# Side-chain edits in a minibinder against CsoR

Our target is CsoR, a bacterial copper-sensing transcriptional repressor. The site is a largely helical surface toward the end of its chain, and the binder is a helical miniprotein of 88 residues.

Here is the target: MPDDDHPHVAIVRRLKRAGGHLETIVEMIEKGRPCAQIAQQLQAVESAIESAKKALIHDHIGHSLEETLKASGPKGRAVLRDFRLVAKYL

And here is the starting binder: GLVEIARIMVEYEHQPKKAIRLIIEQGKKDGYSMEDILVLIPLFLVWVIGSMELAAEENGEMSDEEGARLAEAKRMKRHTYRLLRRLQ

Computed backbone of the complex, before any changes:
């Protein structure tokens, strides 16, 4: 059974694909491809990165909620401090 | 305490307005500052929004009603996040 359904594995794979896509876009610019084609491809990379960030934060929040409900995770003040840091990127 | 707030977030995930009211009420009861409560609200809304978007990806579609709920959650998140920023 593959581990690729683990949220972080999927996130990393998505980011690696976006990175390769970005390298292709650089080549398109160097070859003088039309601006509209380049812009479309850039928008796809932006969307992929945004999706990965959302998935990472969602996974983090879910994990934090689970640990809190088990009464086995960090203290309440530490959880709130972590949430304050994450809130910068919401 | 935070256990009760986490329970509200999970139990009322599909009723975000009610959940927010209950989070504020519980936070005040527990003596949390308004700043702490304002961190919890946009964080909860990100959880709600992410869950809706993940469900839509799995199903390949989103109904008009689900889309309206998503848009509303996003508006509430932007509003509460702006309030948080003004207090910091």
């Amino acid at each position: 059974m593959p581990d690729d359904d683990h949220p972080h594995v999927a996130i990393v794979r998505r980011l690696k694909r976006a990175g390769g896509h970005l390298e292709t876009i650089v080549e398109m610019i160097e070859k003088g491809r039309p601006c509209a084609q380049i812009a479309q491809q850039l928008q796809a990379v932006e969307s992929a990165i945004e999706s990965a960030k959302k998935a990472l934060i969602h996974d983090h929040i879910g994990h934090s909620l689970e640990e809190t409900l088990k009464a086995s995770g960090p203290k309440g003040r530490a959880v709130l401090r972590d949430f304050r840091l994450v809130a910068k990127y919401l | 305490g935070l256990v009760e707030i986490a329970r509200i977030m999970v139990e009322y995930e599909h009723q975000p307005k009610k959940a927010i009211r209950l989070i504020i009420e519980q936070g005040k009861k527990d003596g949390y500052s308004m700043e702490d409560i304002l961190v919890l609200i946009p964080l909860f809304l990100v959880w709600v929004i992410g869950s809706m978007e993940l469900a839509a990806e799995e199903n390949g579609e989103m109904s008009d009603e689900e889309g309206a709920r998503l848009a509303e959650a996003k508006r509430m998140k932007r509003h509460t996040y702006r309030l948080l920023r003004r207090l910091q």

The site runs from the target's K54 to its last residue, L90, with hydrophobic side chains such as I61, L65, L80 and F83 alongside the polar H58 and R84. The binder meets it mainly with helix 3, helped by helices 1 and 4.

Every structure and every effect on binding here is a computed estimate, plausible but never measured. Each candidate makes one edit to the baseline, meaning the best design so far, and only an edit that improves on it is carried forward.

1. We begin with L to Y at position 43, in helix 3, where the leucine rests against the target's I61 and F83. Once the tyrosine is in place, the binder is predicted to hold the target more loosely. Y43 keeps those partners and adds the target's V86, but a large ring with a polar hydroxyl probably fits this hydrophobic patch poorly.

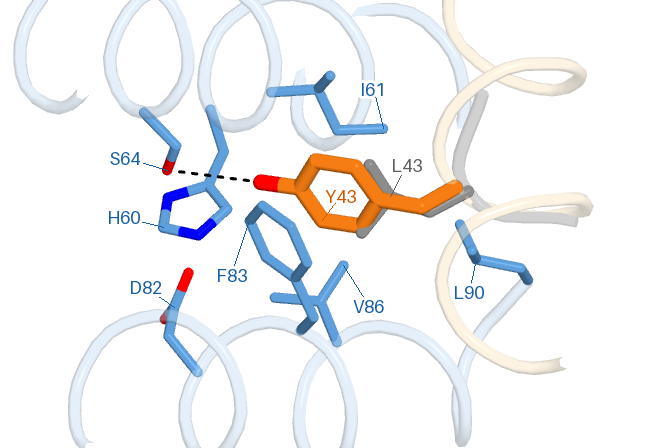
L to Y at position 43, with the old side chain gray, the new one orange, and target residues including I61, F83 and V86 blue. In every panel, a dashed line is a polar contact in that particular model; some don't hold up in repeat predictions, and the text doesn't count them.

2. Next is Y to K at position 81, in helix 4, where the tyrosine hydrogen-bonds to the backbone of the target's A87. The bottom line is improved predicted binding, so K81 joins the baseline. The lysine lies against the target's L90 and hydrogen-bonds to its backbone. A flexible, positive side chain may suit the end of the target chain, where a free carboxylate would sit.

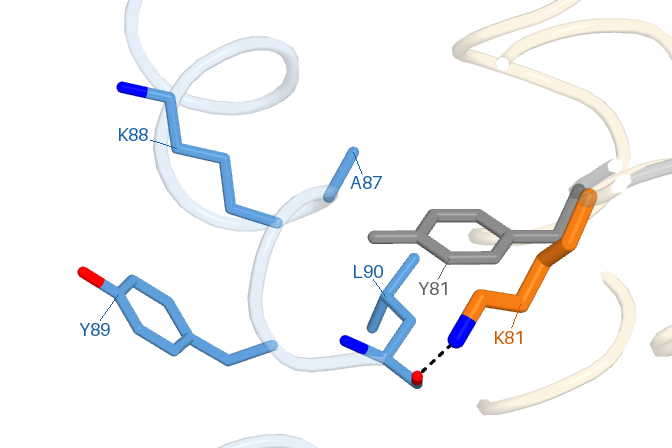
Y to K at position 81, with target residues A87 through L90.

3. Now take W to Y at position 47. This helix 3 tryptophan covers the target's H58, I61, G62 and L65. According to the prediction, the candidate binds about as well as the baseline, so W47 stays. Tyrosine reaches the same residues, which suggests that either flat ring can cover the space over the glycine.

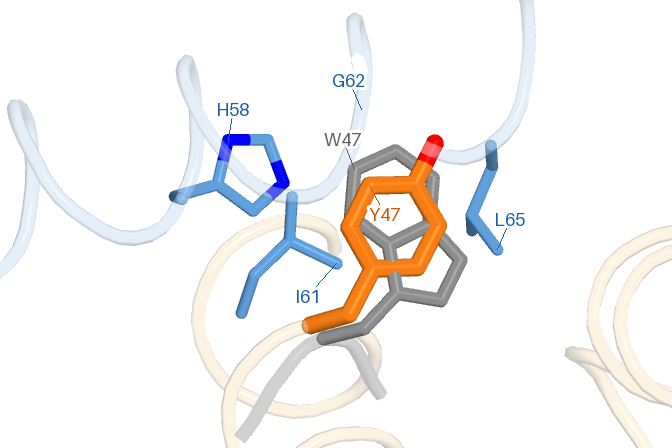
W to Y at position 47, with the target's H58, I61, G62 and L65.

4. At the same spot comes W to I at position 47, again replacing the ring that spans the target's H58 to L65. With isoleucine there, predicted binding is far weaker. The binder cannot be placed reliably, so we have no new contacts to read. Presumably a short, branched side chain cannot supply the broad face that tryptophan and tyrosine share.

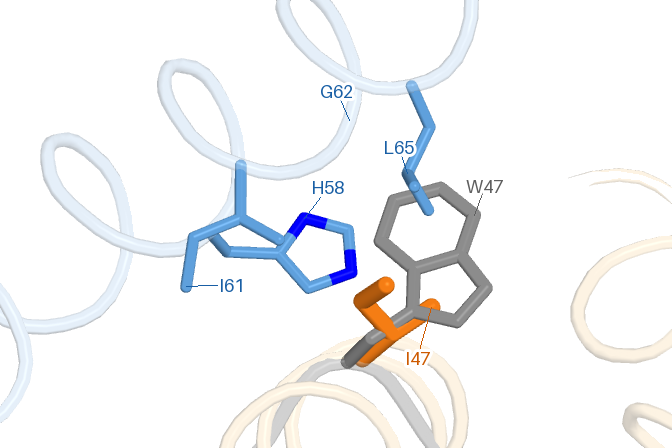
W to I at position 47, with the target's H58, I61, G62 and L65.

5. Consider P to I at position 42, where a proline in helix 3 only grazes the target's L90. The upshot is poorer predicted binding. I42 does settle against L90, so the contacts alone don't explain the loss. Perhaps its branch next to the backbone is awkward here.

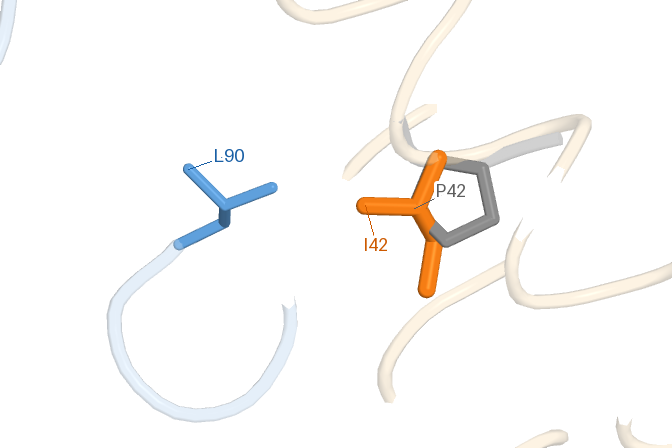
P to I at position 42, beside the target's L90.

6. Over in helix 4, we have K to R at position 77. In the current baseline, this lysine makes only marginal contact with the target's L90. The prediction has this candidate binding worse than the baseline. Arginine keeps the charge but finds no stable partner on the target, and the cause of the penalty is unclear.

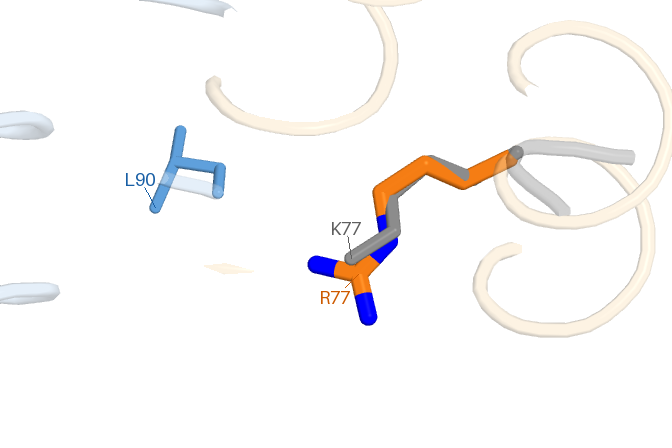
K to R at position 77, with the target's L90.

7. Back in helix 3, the edit is E to Y at position 53, where the glutamate just brushes the target's K54. Once it is made, the binder is expected to bind more loosely. Y53 has no lasting target contact; meanwhile the binder's L54 leaves the target's H58, and the binder's L2 gains the target's T68. Removing a negative charge near K54 may be the cost.

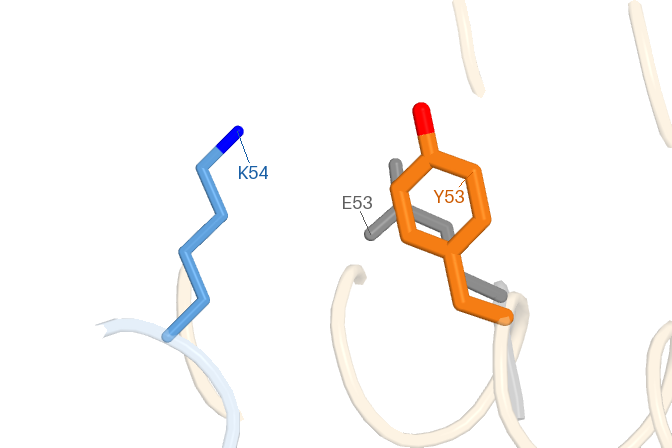
E to Y at position 53, with the target's K54.

8. Now comes L to I at position 43, replacing the leucine that sits against the target's I61 and F83. The bottom line is better predicted binding, and I43 is carried forward with K81. Isoleucine keeps those contacts and adds the target's V86 and L90, although the binder's L54 loses the target's H58. The two side chains are isomers, so the gain likely comes from shape.

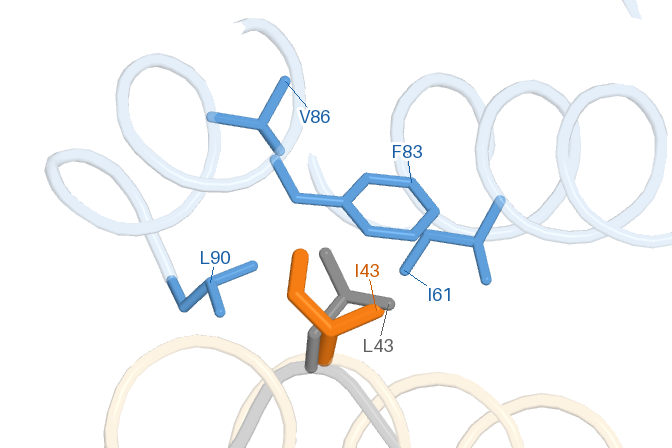
L to I at position 43, among the target's I61, F83, V86 and L90.

9. We move to helix 1 for L to V at position 2, where the leucine touches the target's G76 and V79. According to the prediction, binding is essentially unchanged, and L2 remains. Valine holds the same contacts, so a smaller hydrophobic group seems sufficient here.

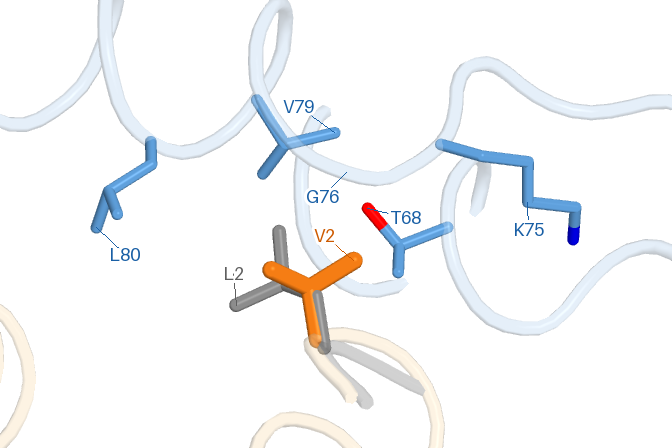
L to V at position 2, with target residues including G76 and V79.

10. Our next edit is V to Q at position 39, a helix 3 valine nestled against the target's F83 and R84. With glutamine installed, the binder is predicted to bind far more loosely. No trustworthy arrangement of the complex emerges. A reasonable guess is that the longer, polar side chain cannot fit where the compact valine sits.

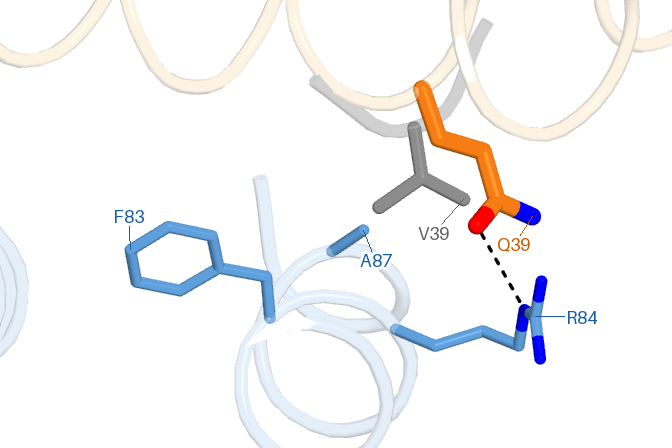
V to Q at position 39, with the target's F83, R84 and A87.

11. Take R to W at position 7, in helix 1, where the arginine scarcely reaches the target's L69. The net result is that predicted binding is about the same, so R7 stays. Tryptophan does lean on L69, but this added contact, probably at the rim of the site, appears to be worth little.

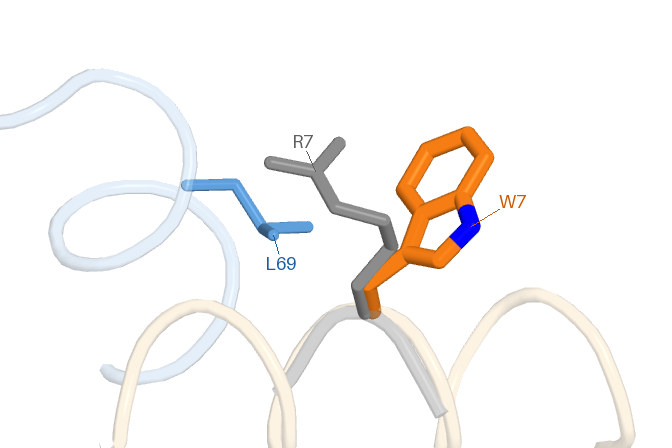
R to W at position 7, beside the target's L69.

12. Here is K to L at position 77, replacing the lysine that skims the target's L90. The prediction puts this candidate level with the baseline, which keeps K77. Leucine makes no persistent target contact, while the binder's L40 and I43 lose the target's F83 and L90, respectively. A positive charge therefore seems unnecessary here, though arginine's penalty remains unexplained.

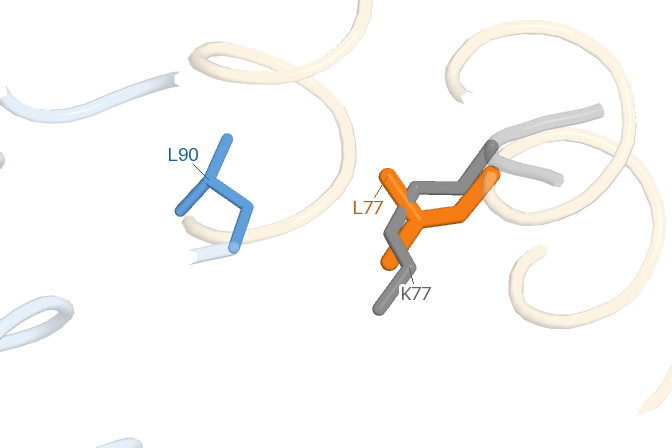
K to L at position 77, with the target's L90.

13. Now try A to N at position 6, where a helix 1 alanine tucks against the target's T68 and L69. Once asparagine is there, modelled binding is much weaker. N6 touches the target's L65 and L69 and hydrogen-bonds to the L65 backbone. The binder's L2 gains the target's L80, but its I43 and W47 lose the target's V86 and L65, respectively. The larger side chain may be shifting closely fitted helices.

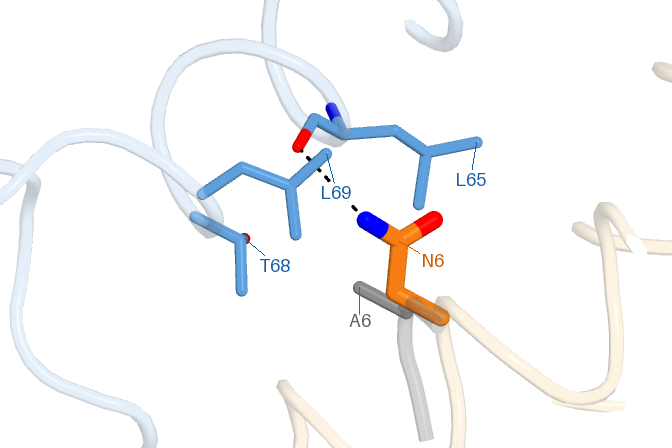
A to N at position 6, with the target's L65, T68 and L69.

14. Next is V to T at position 39, again the valine against the target's F83 and R84. The bottom line is no real change in predicted binding, and V39 stays. Threonine has nearly valine's shape and keeps the same contacts. Set beside glutamine, it suggests that size and shape matter more here than strict hydrophobicity.

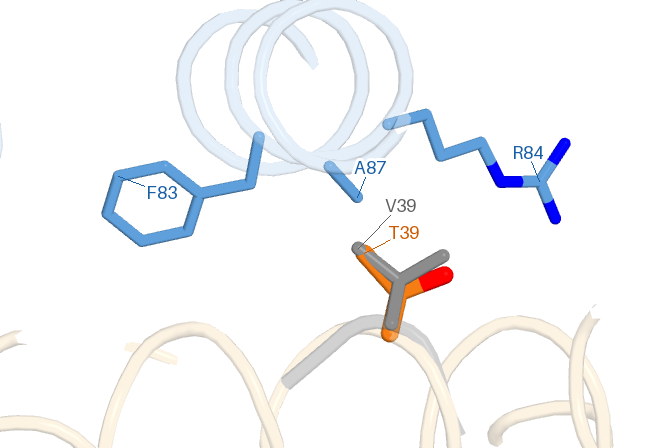
V to T at position 39, with the target's F83, R84 and A87.

15. We turn to P to L at position 42, where the proline still has only a glancing contact with the target's L90. According to the prediction, this candidate binds better than the baseline, so L42 joins I43 and K81. Leucine lies against L90, while the binder's I43 gives up the target's V86 and L90. Leucine suits a helix better than proline or isoleucine does, and may reach L90 with less strain.

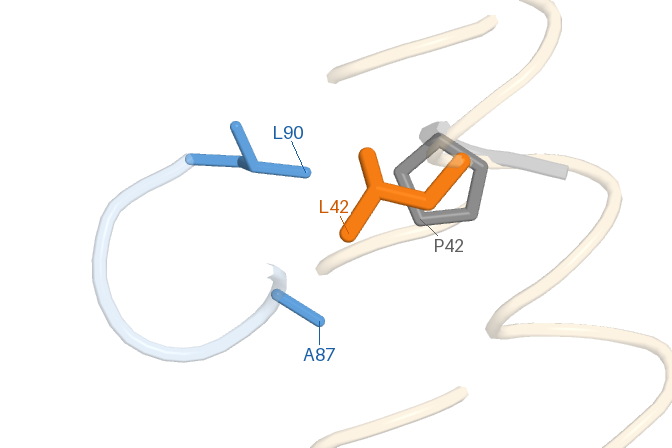
P to L at position 42, with the target's A87 and L90.

16. From that baseline comes L to I at position 42, exchanging the leucine that now rests on the target's L90. After the swap, the binder is predicted to bind less tightly. Isoleucine also contacts L90, yet it has now trailed both proline and leucine. That points toward its branching near the backbone as the likely trouble.

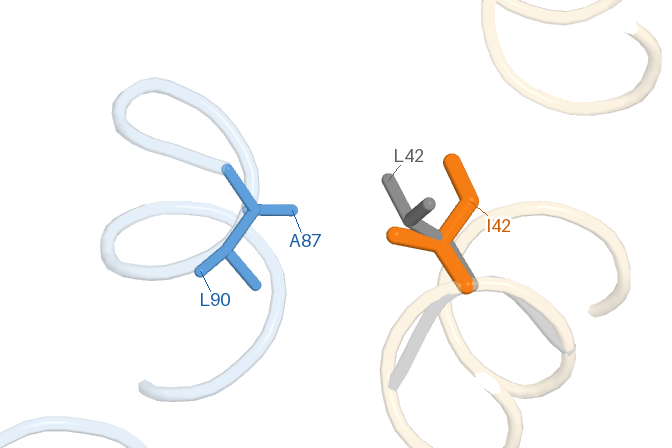
L to I at position 42, with the target's A87 and L90.

17. Next door, we have I to F at position 43, where the isoleucine currently meets the target's I61 and F83. The upshot is poorer predicted binding. Phenylalanine keeps those partners and extends to the target's V86, A87 and L90. Since it lacks tyrosine's hydroxyl and still loses, aromatic bulk is the probable shared problem. Touching more residues need not mean fitting better.

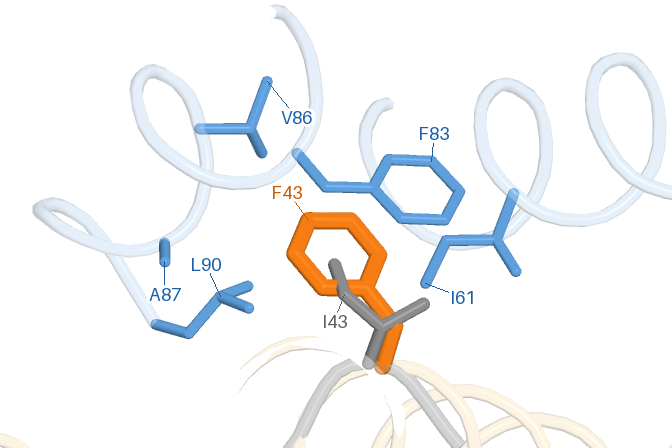
I to F at position 43, among the target's I61, F83, V86, A87 and L90.

18. The edit A to N at position 6 returns, now on the baseline carrying L42, with the alanine still against the target's T68 and L69. The prediction has it binding far worse than the baseline. This time N6 contacts the target's L65 and T68 and hydrogen-bonds to T68. In neither setting does a hydrogen bond seem to repay the cost of crowding a polar group into this space.

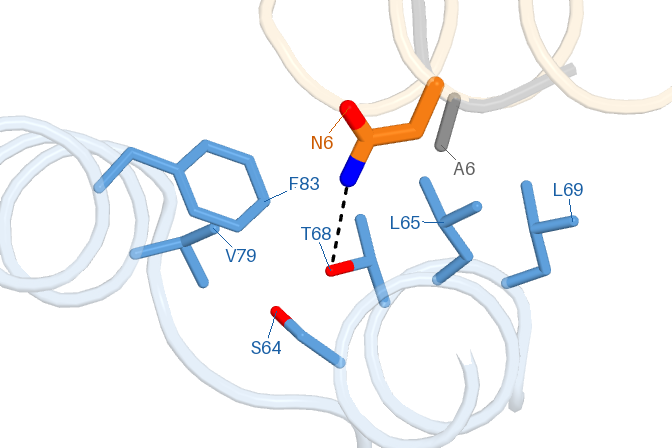
A to N at position 6, with target residues including L65, T68 and L69.

19. Consider S to N at position 51, in helix 3, where the serine hydrogen-bonds to the target's H58 through both backbone and side chain. With asparagine in place, the binder is expected to bind much as before, so S51 stays. N51 loses the backbone bond but keeps a side-chain bond to H58, and the binder's L42 picks up the target's A87. Either small polar residue apparently serves.

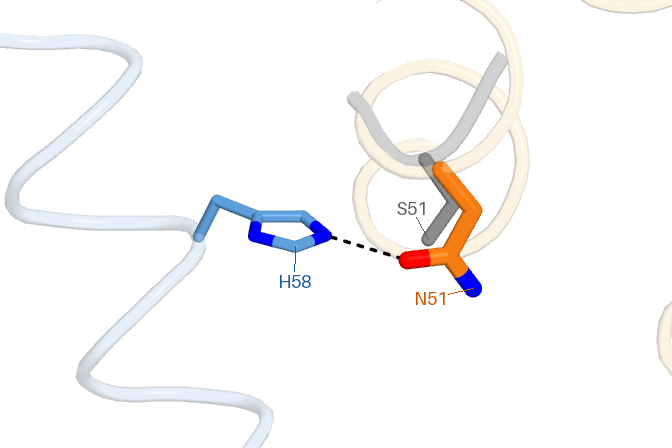
S to N at position 51, beside the target's H58.

The best design of the series is therefore candidate 15, which combines Y to K at position 81, L to I at position 43 and P to L at position 42. It is predicted to bind far better than the start, and its interface is modelled with confidence.

Here is its sequence: GLVEIARIMVEYEHQPKKAIRLIIEQGKKDGYSMEDILVLILIFLVWVIGSMELAAEENGEMSDEEGARLAEAKRMKRHTKRLLRRLQ

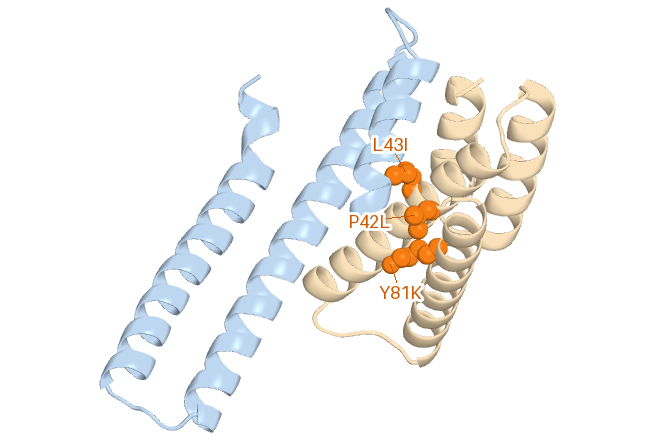
The whole final complex, with the target pale blue, the binder pale orange and the side chains that differ from the start as orange spheres.

So what does this target want? The predictions favor a closely fitted, mostly hydrophobic face on the binder's helix 3. That means a compact valine or threonine at 39 against the target's F83 and R84, leucine at 42 against its L90, isoleucine at 43 against its I61 and F83, and tryptophan or tyrosine at 47 over its G62. On the flanking helices, they favor little alanine at 6, leucine or valine at 2, and lysine at 81 to meet the end of the target chain.

Around that core, the predictions favor keeping a small hydrogen-bonding residue at 51 for the target's H58, and glutamate at 53 near its K54. The binder's E35 and D36 form salt bridges with the target's R84, and the binder's M9, Y32, L40, V46 and L54 add further packing, though no candidate tests these.

They argue most strongly against asparagine at 6, glutamine at 39 and isoleucine at 47. They also disfavor aromatic rings at 43, isoleucine at 42, tyrosine at 53 and arginine at 77. Across this site, predicted binding seems to depend more on a side chain's shape than on how many target residues it reaches.